Scientist: This site on a bacterial four-helix bundle protein mixes greasy side chains with charged ones, across helices and loops. How can a nanobody cover the greasy parts without stranding the charges away from water?

The target sequence is: MNEKPNIIKDKSYLFAIQIVHLYKELLKQNEFVLSKQIVRSGTSIGANVEEALAAQSRKDFISKMSIASKEARETNYWLRLLRDTKLGNVSCILERLNESEEIIRIITSIVKTSKGRGAG

The starting nanobody is: QLQLVESGGGLVQPGGSLRLSCAASGFKVERSLVAWVRQPHGKGLEYIAQIFDEGSLTYYSDSVKGRFTISRDNAKNTLYLQMNSLKPEDTAMYYCAKSSYGFGGWYAYKGQGTQVTVSS

Predicted starting complex, target first:
């Protein structure tokens, strides 16, 4: 595909892939509760980014990106809970934490600049 | 209305350095999502660096990480790309780009570009 590059679209989709892998590994370790929470919230980030990119108004774009921000913050919470309760592979969880923090910062910036005068 | 003018390209030997500039008008770089993208001859556009409204938040592609630095001068409304340790693979037309937020957050504007050629 020769689509224009979009950092948050690409990062959120790659993150979703990694979250699905984490989910599968947690299932193998008989973790069935937090794994379901994480896979729902972690994959919803990219889904809402995709909806925002299809928005027909600036208001709709901001609404969908704001939902993606909330899902990223929820995913960060679940990942911290896994880390602090020593569930799952710690190296993998730390990588997902760093990625989620990057995604949160990017989406926060997108939402803020979409509301401001520089947004055009 | 919106205008982006890239400059600073040229011919340089491998290992050399160049600094690209992008003069912006019609919008404020500090309140926008702005980036450097490049297009090697006969290939598609590649993201290389992005700076957000919070200037400390930056992202680099793996191909340039550690060698290139994006920055801006808000008073001059100008975006910069410092390119060090240049390689023949960095040969491309370089563009600065601004995202449109109103419909999907896509990069909607780029300048005419400045050519960078790295060869012995």
């Amino acid at each position: 595909m020769n689509e224009k590059p979009n950092i948050i679209k690409d990062k959120s989709y790659l993150f979703a892939i990694q979250i699905v892998h984490l989910y599968k590994e947690l299932l193998k370790q008989n973790e069935f509760v937090l794994s379901k929470q994480i896979v729902r919230s972690g994959t919803s980030i990219g889904a809402n980014v995709e909806e925002a990119l299809a928005a027909q108004s600036r208001k709709d774009f901001i609404s969908k990106m704001s939902i993606a921000s909330k899902e990223a913050r929820e995913t960060n919470y679940w990942l911290r809970l896994l880390r602090d309760t020593k569930l799952g592979n710690v190296s993998c969880i730390l990588e997902r934490l760093n990625e989620s923090e990057e995604i949160i910062r990017i989406i926060t910036s997108i939402v803020k600049t979409s509301k401001g005068r520089g947004a055009g | 209305q919106l205008q982006l003018v890239e400059s600073g390209g040229g011919l340089v030997q491998p290992g050399g350095s160049l600094r690209l500039s992008c003069a912006a008008s019609g919008f404020k770089v500090e309140r926008s999502l702005v980036a450097w993208v490049r297009q090697p001859h006969g290939k598609g556009l590649e993201y290389i660096a992005q700076i957000f409204d919070e200037g400390s938040l930056t992202y680099y592609s793996d191909s340039v990480k550690g060698r290139f630095t994006i920055s801006r001068d808000n008073a001059k409304n100008t975006l910069y790309l410092q390119m060090n340790s240049l390689k023949p693979e960095d040969t491309a037309m370089y563009y600065c780009a601004k995202s449109s937020y109103g419909f999907g957050g896509w990069y909607a504007y780029k300048g005419q570009g400045t050519q960078v050629t790295v060869s012995s």

Colleague: We can compare mutations, bearing in mind that every structure and every verdict on binding here is computed, with no experiment behind it. Residues are numbered sequentially along each chain, not by an antibody scheme.

Scientist: Then take the binder mutations Arg31Pro/Lys98Pro/Phe103Met. What happens?

Colleague: The starting nanobody has no reliable placement on the target, so the old residues have no contacts to describe. This design is expected to hurt binding, and its placement is also uncertain. Prolines restrict the backbone, but no single mutation can be blamed.

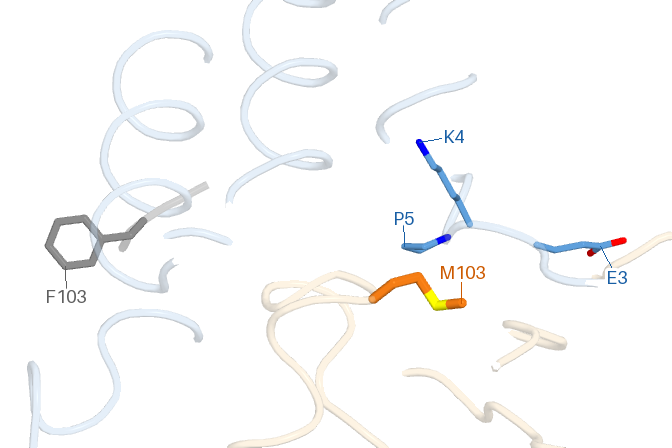
Phe103Met near target Glu3, Lys4 and Pro5, with the old binder laid onto the new pose, the old side chain gray, the new one orange and target residues blue. Here and below, any dashes link polar atoms that lie close in one sampled model; a bond that most other predictions lack is treated as absent in the text.

Scientist: What about Glu54Asp, on the starting sequence?

Colleague: Shortening that acid is expected to hurt. Neither version settles into a dependable pose, so contacts offer no explanation.

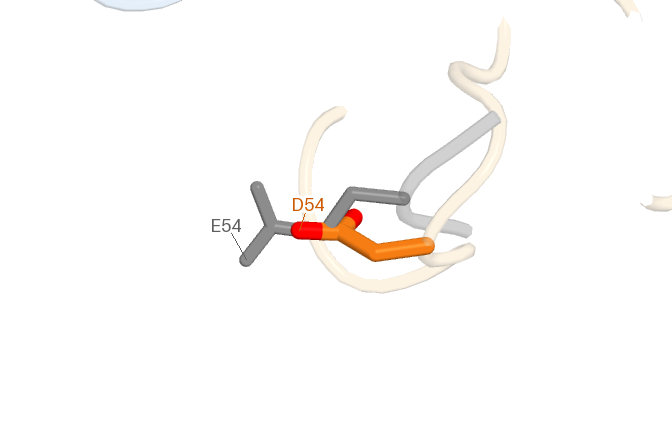
Glu54Asp, with no target residue close enough to draw.

Scientist: And Arg31Asn/Tyr101Thr/Phe103Leu, which removes a charge and two aromatic rings?

Colleague: Together they are expected to hurt. The pose is still unresolved, as is the cause, and the starting sequence remains the best design so far.

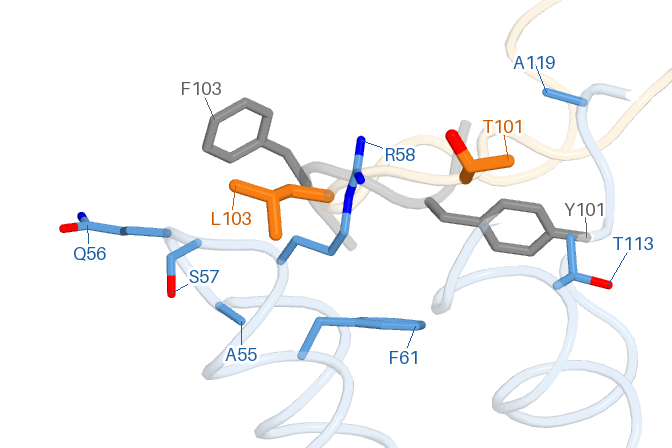
Tyr101Thr and Phe103Leu, with target residues including Gln56, Arg58, Phe61 and Thr113.

Scientist: Leu33Ile only moves a methyl branch, on a residue with no assignable contacts. How does it fare?

Colleague: It is expected to help, and becomes the best design so far. The nanobody now has a credible pose, with its Ile33 against target Ile110 and Thr113. Branching nearer the backbone may fit that helix surface better, though there is no trustworthy earlier pose for comparison.

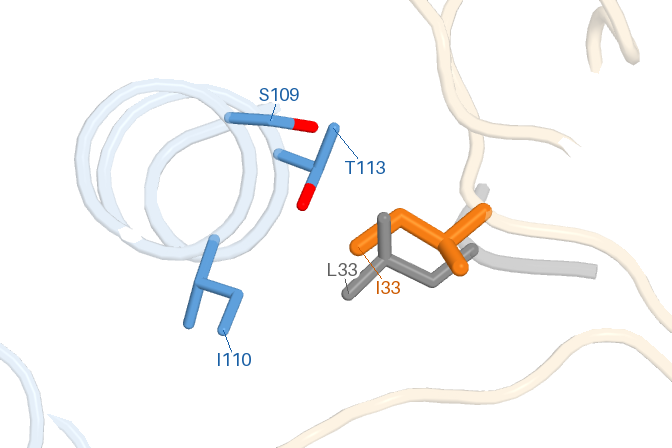
Leu33Ile beside target Ser109, Ile110 and Thr113.

Scientist: In that pose, binder Asp53 hydrogen-bonds to target Ser109, forms a salt bridge with Lys112 and rests against Thr113. What does Asp53Ser do?

Colleague: It is expected to hurt badly, and the pose becomes uncertain again. Serine can hydrogen-bond but has no charge to pair with the target's lysine, which is probably part of the cost.

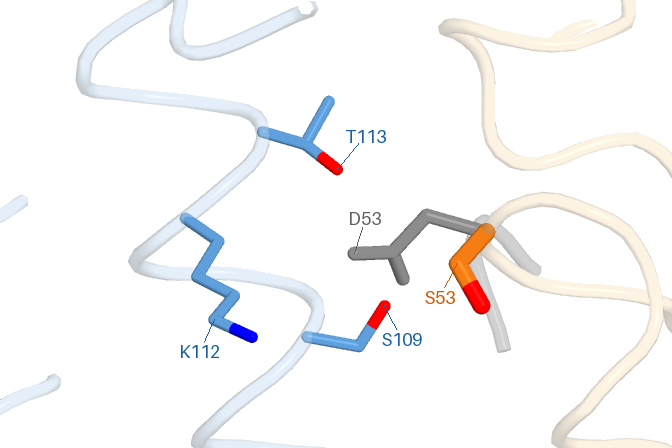
Asp53Ser beside target Ser109, Lys112 and Thr113.

Scientist: Suppose it comes within Phe52Tyr/Asp53Ser/Phe103Tyr. Binder Phe52 touches target Ile106 and Ser109, while binder Phe103 lies against target Gln56, Ser57, Arg58 and Phe61.

Colleague: This too is expected to hurt greatly, leaving no dependable placement. Since Asp53Ser does that alone, we can't judge the two added hydroxyls.

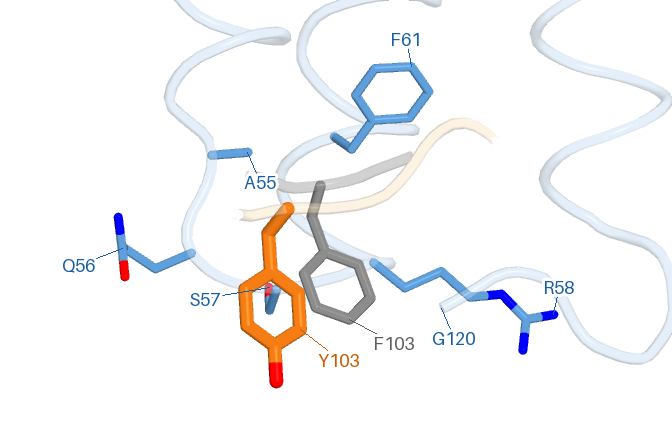
Phe103Tyr, with target residues including Gln56, Ser57, Arg58 and Phe61.

Scientist: Binder Gly102 only grazes target Phe61. What about Gly102Phe?

Colleague: That is expected to help a great deal, and it joins Ile33 in the best design so far. The pose shifts, and the new ring lies against target Ser57, Arg58 and Phe61. It plausibly covers aromatic surface and the arginine's hydrocarbon stem, which glycine has no side chain to reach, though the shift may contribute too.

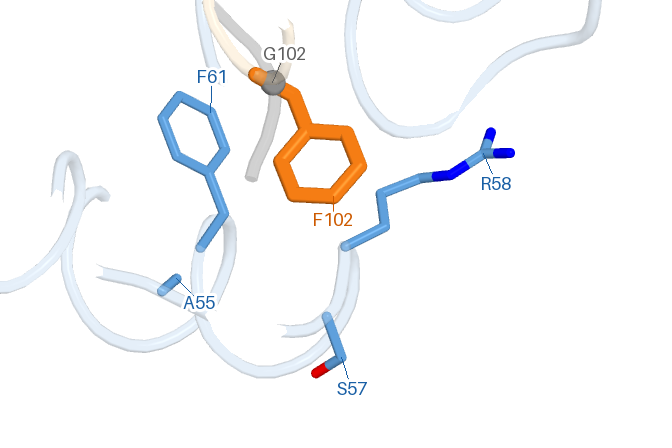
Gly102Phe beside target Ala55, Ser57, Arg58 and Phe61.

Scientist: Arg31Asp reverses the charge of a binder residue that just brushes target Thr113. Does it matter?

Colleague: Predicted binding is about unchanged, and the mutation isn't kept. Aspartate makes the same glancing contact, so neither charge seems to do much there.

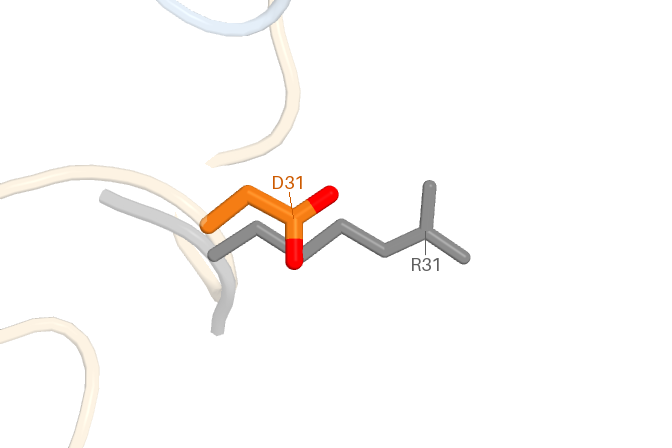
Arg31Asp, with no target residue within drawing distance.

Scientist: Binder Tyr101 sits against target Asn6, Ile8 and Ile110. How does Tyr101Ile compare?

Colleague: It is expected to hurt severely. Isoleucine keeps target Ile110 and picks up Phe61, but loses Asn6 and Ile8. The longer, flatter tyrosine apparently spans two segments of the target in a way that greasiness alone can't replace.

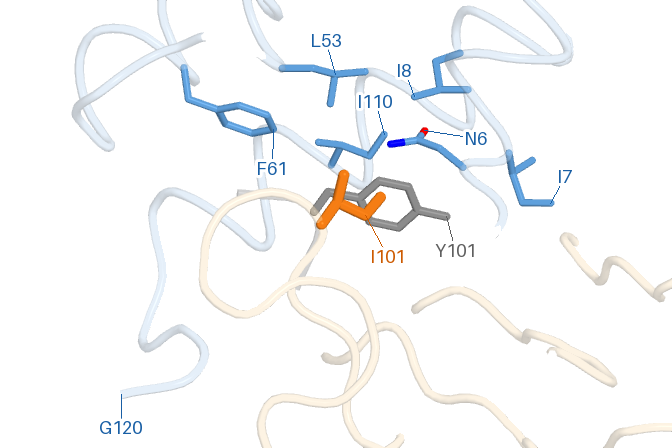
Tyr101Ile, with target residues including Asn6, Ile8, Phe61 and Ile110.

Scientist: And Glu30Ser, where the binder's glutamate has no lasting contact with the target?

Colleague: No real change is expected, so glutamate stays. Serine finds no regular partner either, which suggests this position lies outside the working interface.

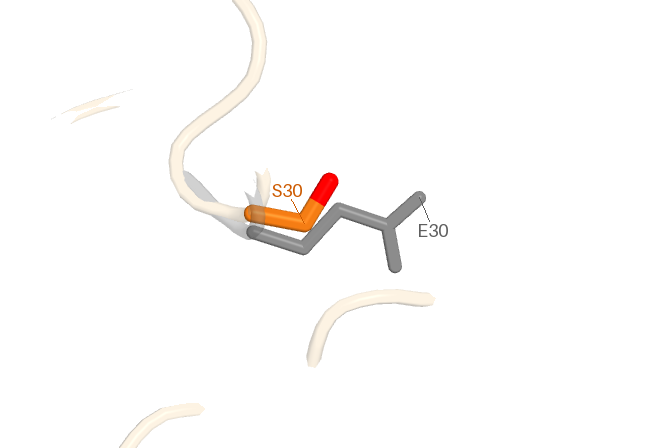
Glu30Ser, with no target residue near enough to show.

Scientist: Binder Glu54 lies along target Arg105 and forms a salt bridge with it. What comes of Glu54Tyr?

Colleague: The swap is expected to hurt. Tyrosine still touches the arginine, but the salt bridge goes, as does binder Leu57's contact with it. Binder Gln50 and Phe52 gain contact with target Ile7, seemingly too little to make up for the lost charge pairing.

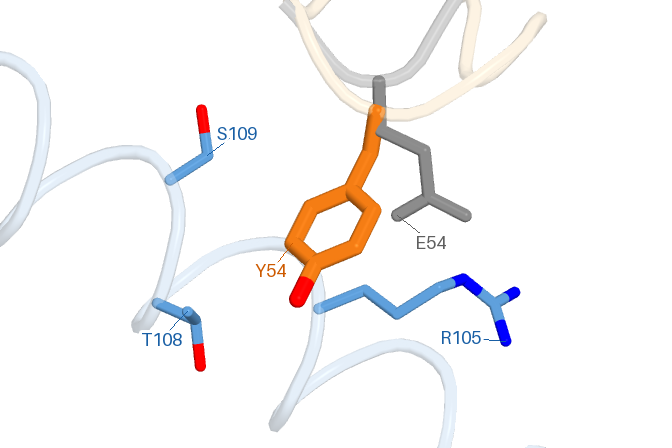
Glu54Tyr beside target Arg105, Thr108 and Ser109.

Scientist: Consider Glu54Asp/Ser100Asp/Tyr109Phe. Binder Glu54 has that salt bridge, while the binder's Ser100 and Tyr109 have no persistent target contacts.

Colleague: The combination is expected to help, and all three pass into the best design so far. Binder Asp54 keeps the bridge to target Arg105, binder Asp100 makes another to target Arg58, and binder Phe109 remains unengaged. Elsewhere, binder Gly104 gains a backbone hydrogen bond to target Asn6, while binder Trp106 leaves target Pro5. The new salt bridge is a tempting explanation, but nothing isolates it. The earlier Glu54Asp result, from a nanobody without a settled pose, says little about its part here.

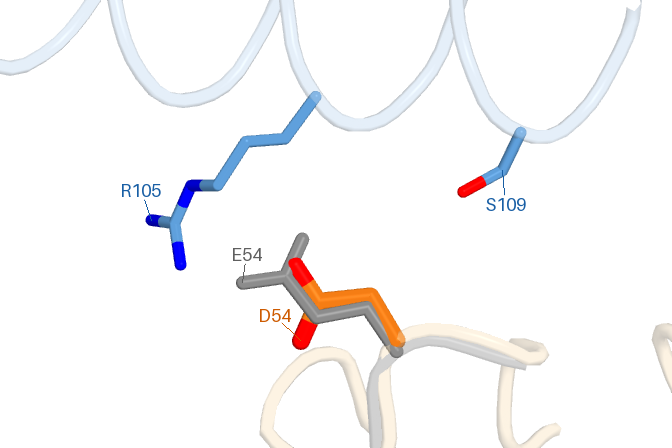
Glu54Asp beside target Arg105 and Ser109.

Scientist: Binder Phe102 now touches target Ala55, Ser57, Arg58 and Phe61. What does the reversal, Phe102Gly, do here?

Colleague: It is expected to hurt heavily. Glycine retains only a faint contact with target Phe61. This agrees with the forward mutation and suggests that filling the patch matters even with binder Asp100 present.

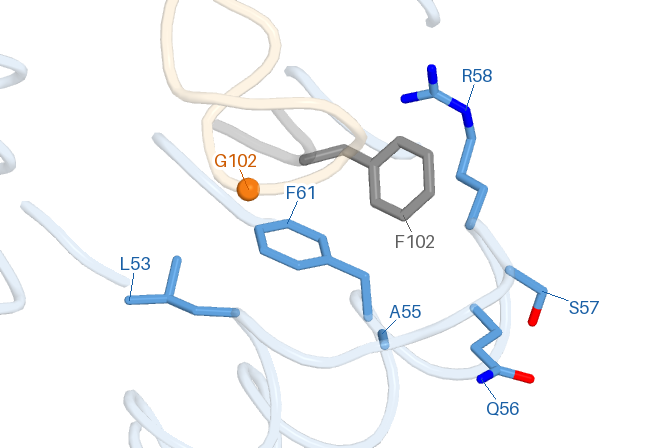
Phe102Gly, with target residues including Ala55, Ser57, Arg58 and Phe61.

Scientist: And Arg31Asp on this newer background, where the arginine still just skims target Thr113?

Colleague: Again it is expected to make little difference, and arginine stays. Aspartate skims the same threonine, consistent with a tolerant position at the rim.

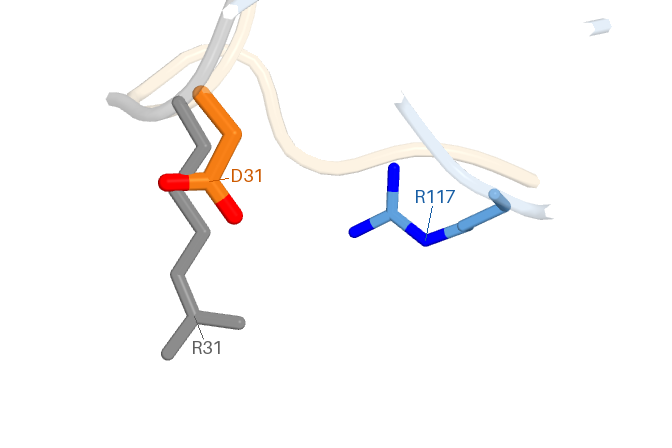
Arg31Asp, shown with target Arg117.

Scientist: What about Asp54Gln/Tyr59His/Gly104Leu? Binder Asp54 pairs with target Arg105, and binder Gly104 has its backbone bond to target Asn6. Binder Tyr59 rests on target Ile7, Lys11 and Glu102, hydrogen-bonding to that glutamate.

Colleague: These are expected to hurt a lot. Glutamine touches target Arg105 without a salt bridge, and binder Ser56 loses its hydrogen bond to that arginine. Histidine keeps only target Ile7, and leucine has no stable contact. Several polar links disappear at once, which probably explains the result, but the blame can't be divided.

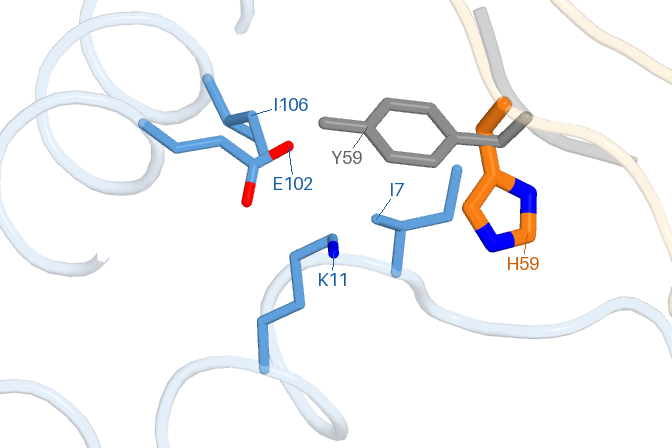
Tyr59His beside target Ile7, Lys11, Glu102 and Ile106.

Scientist: Then how does Tyr59Trp do by itself, replacing that same tyrosine?

Colleague: Tryptophan is expected to hurt. It touches target Pro5 and Ile7, and binder Gln50 also reaches that isoleucine, but the contacts with target Lys11 and Glu102 are gone. Both histidine and tryptophan miss the glutamate, so tyrosine's advantage may lie in where it holds its hydroxyl.

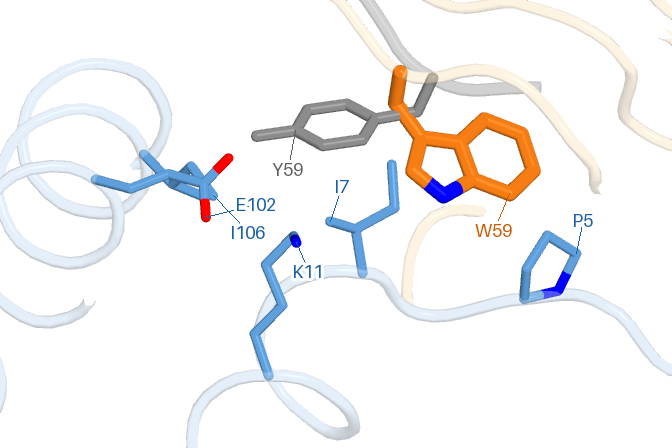
Tyr59Trp, with target residues including Pro5, Ile7, Lys11 and Glu102.

Scientist: Take Lys28Thr/Asp53Ser/Trp106Glu. Binder Lys28 has no regular partner, and binder Trp106 leans on target Lys4. Binder Asp53 still engages target Ser109, Lys112 and Thr113.

Colleague: This design is expected to hurt. Threonine grazes target Ala119 and Gly120, and glutamate touches target Lys4. Serine hydrogen-bonds to target Ser109, including a backbone bond, but loses Lys112 and Thr113. Binder Phe52 adds contacts with target Ile7 and Ile110. The missing salt bridge is again a plausible cost, although here the pose survives and the other mutations cloud the comparison.

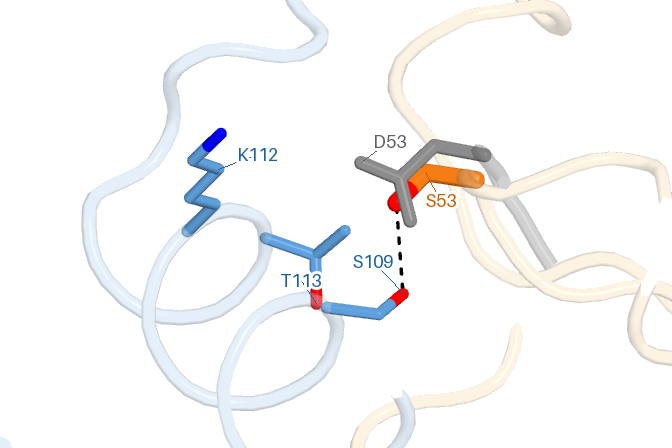
Asp53Ser, shown with target Ser109, Lys112 and Thr113.

Scientist: And Arg31Asp/Phe102Ile/Trp106Lys? The old arginine brushes target Thr113, the phenylalanine covers the patch around target Phe61, and the tryptophan meets target Lys4.

Colleague: As a set, they are expected to hurt. Aspartate still brushes the threonine. Isoleucine keeps target Arg58 and Phe61 and adds Ser114, but loses Ala55 and Ser57. The new lysine touches target Glu3, while binder Tyr107 takes up target Lys4. Binder Asp100's salt bridge and binder Gly104's backbone bond both vanish, so the cost may be spread across the loop.

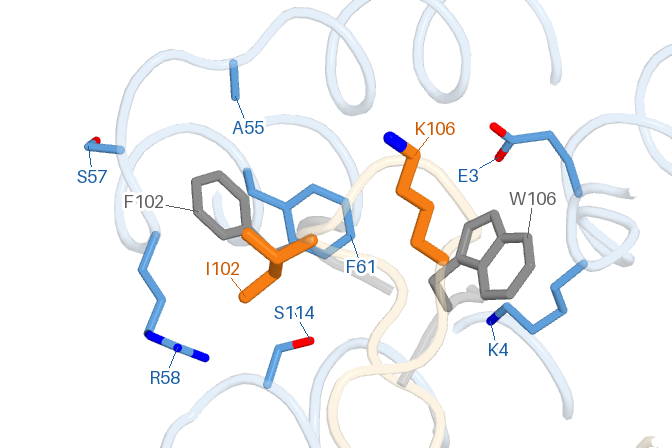
Phe102Ile and Trp106Lys, with target residues including Glu3, Lys4, Arg58 and Phe61.

Scientist: Which design comes out best overall?

Colleague: The one carrying Leu33Ile/Glu54Asp/Ser100Asp/Gly102Phe/Tyr109Phe. Its predicted binding is far better than the starting nanobody's, and its interface is modelled with confidence.

Its sequence is: QLQLVESGGGLVQPGGSLRLSCAASGFKVERSIVAWVRQPHGKGLEYIAQIFDDGSLTYYSDSVKGRFTISRDNAKNTLYLQMNSLKPEDTAMYYCAKSDYFFGGWYAFKGQGTQVTVSS

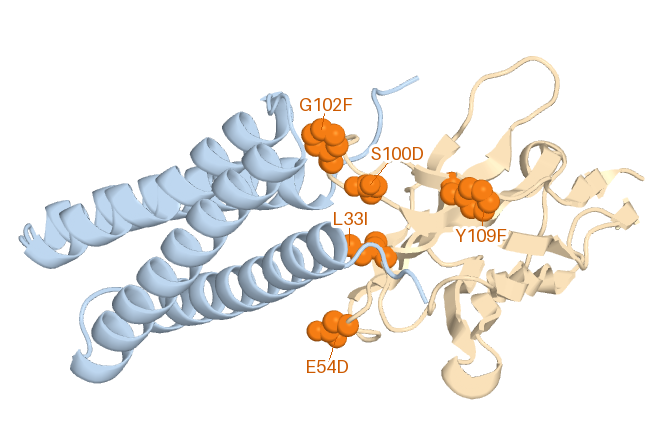
The whole final complex, with the target pale blue, the binder pale orange and side chains that differ from the start as orange spheres.

Scientist: So what does this target want from a binder?

Colleague: The predictions favor three well-placed aromatic rings. Binder Phe102, supported by mutations in both directions, covers the patch around target Arg58 and Phe61. Binder Tyr101 spans target Asn6, Ile8 and Ile110, and binder Tyr59 lies on target Ile7 and Lys11 while hydrogen-bonding to Glu102. At binder position 33, they prefer isoleucine to leucine against target Ile110 and Thr113.

They also favor acids facing the target's positive charges: binder Asp53 opposite target Lys112, an acid at binder position 54 opposite target Arg105 and, less certainly, binder Asp100 opposite target Arg58. Binder positions 30 and 31 tolerate the changes tried.

The predictions argue against neutralizing the binder's acids at 53 and 54, replacing its rings at 101 and 102 with smaller side chains, or exchanging its Tyr59 for a ring that misses the target's glutamate.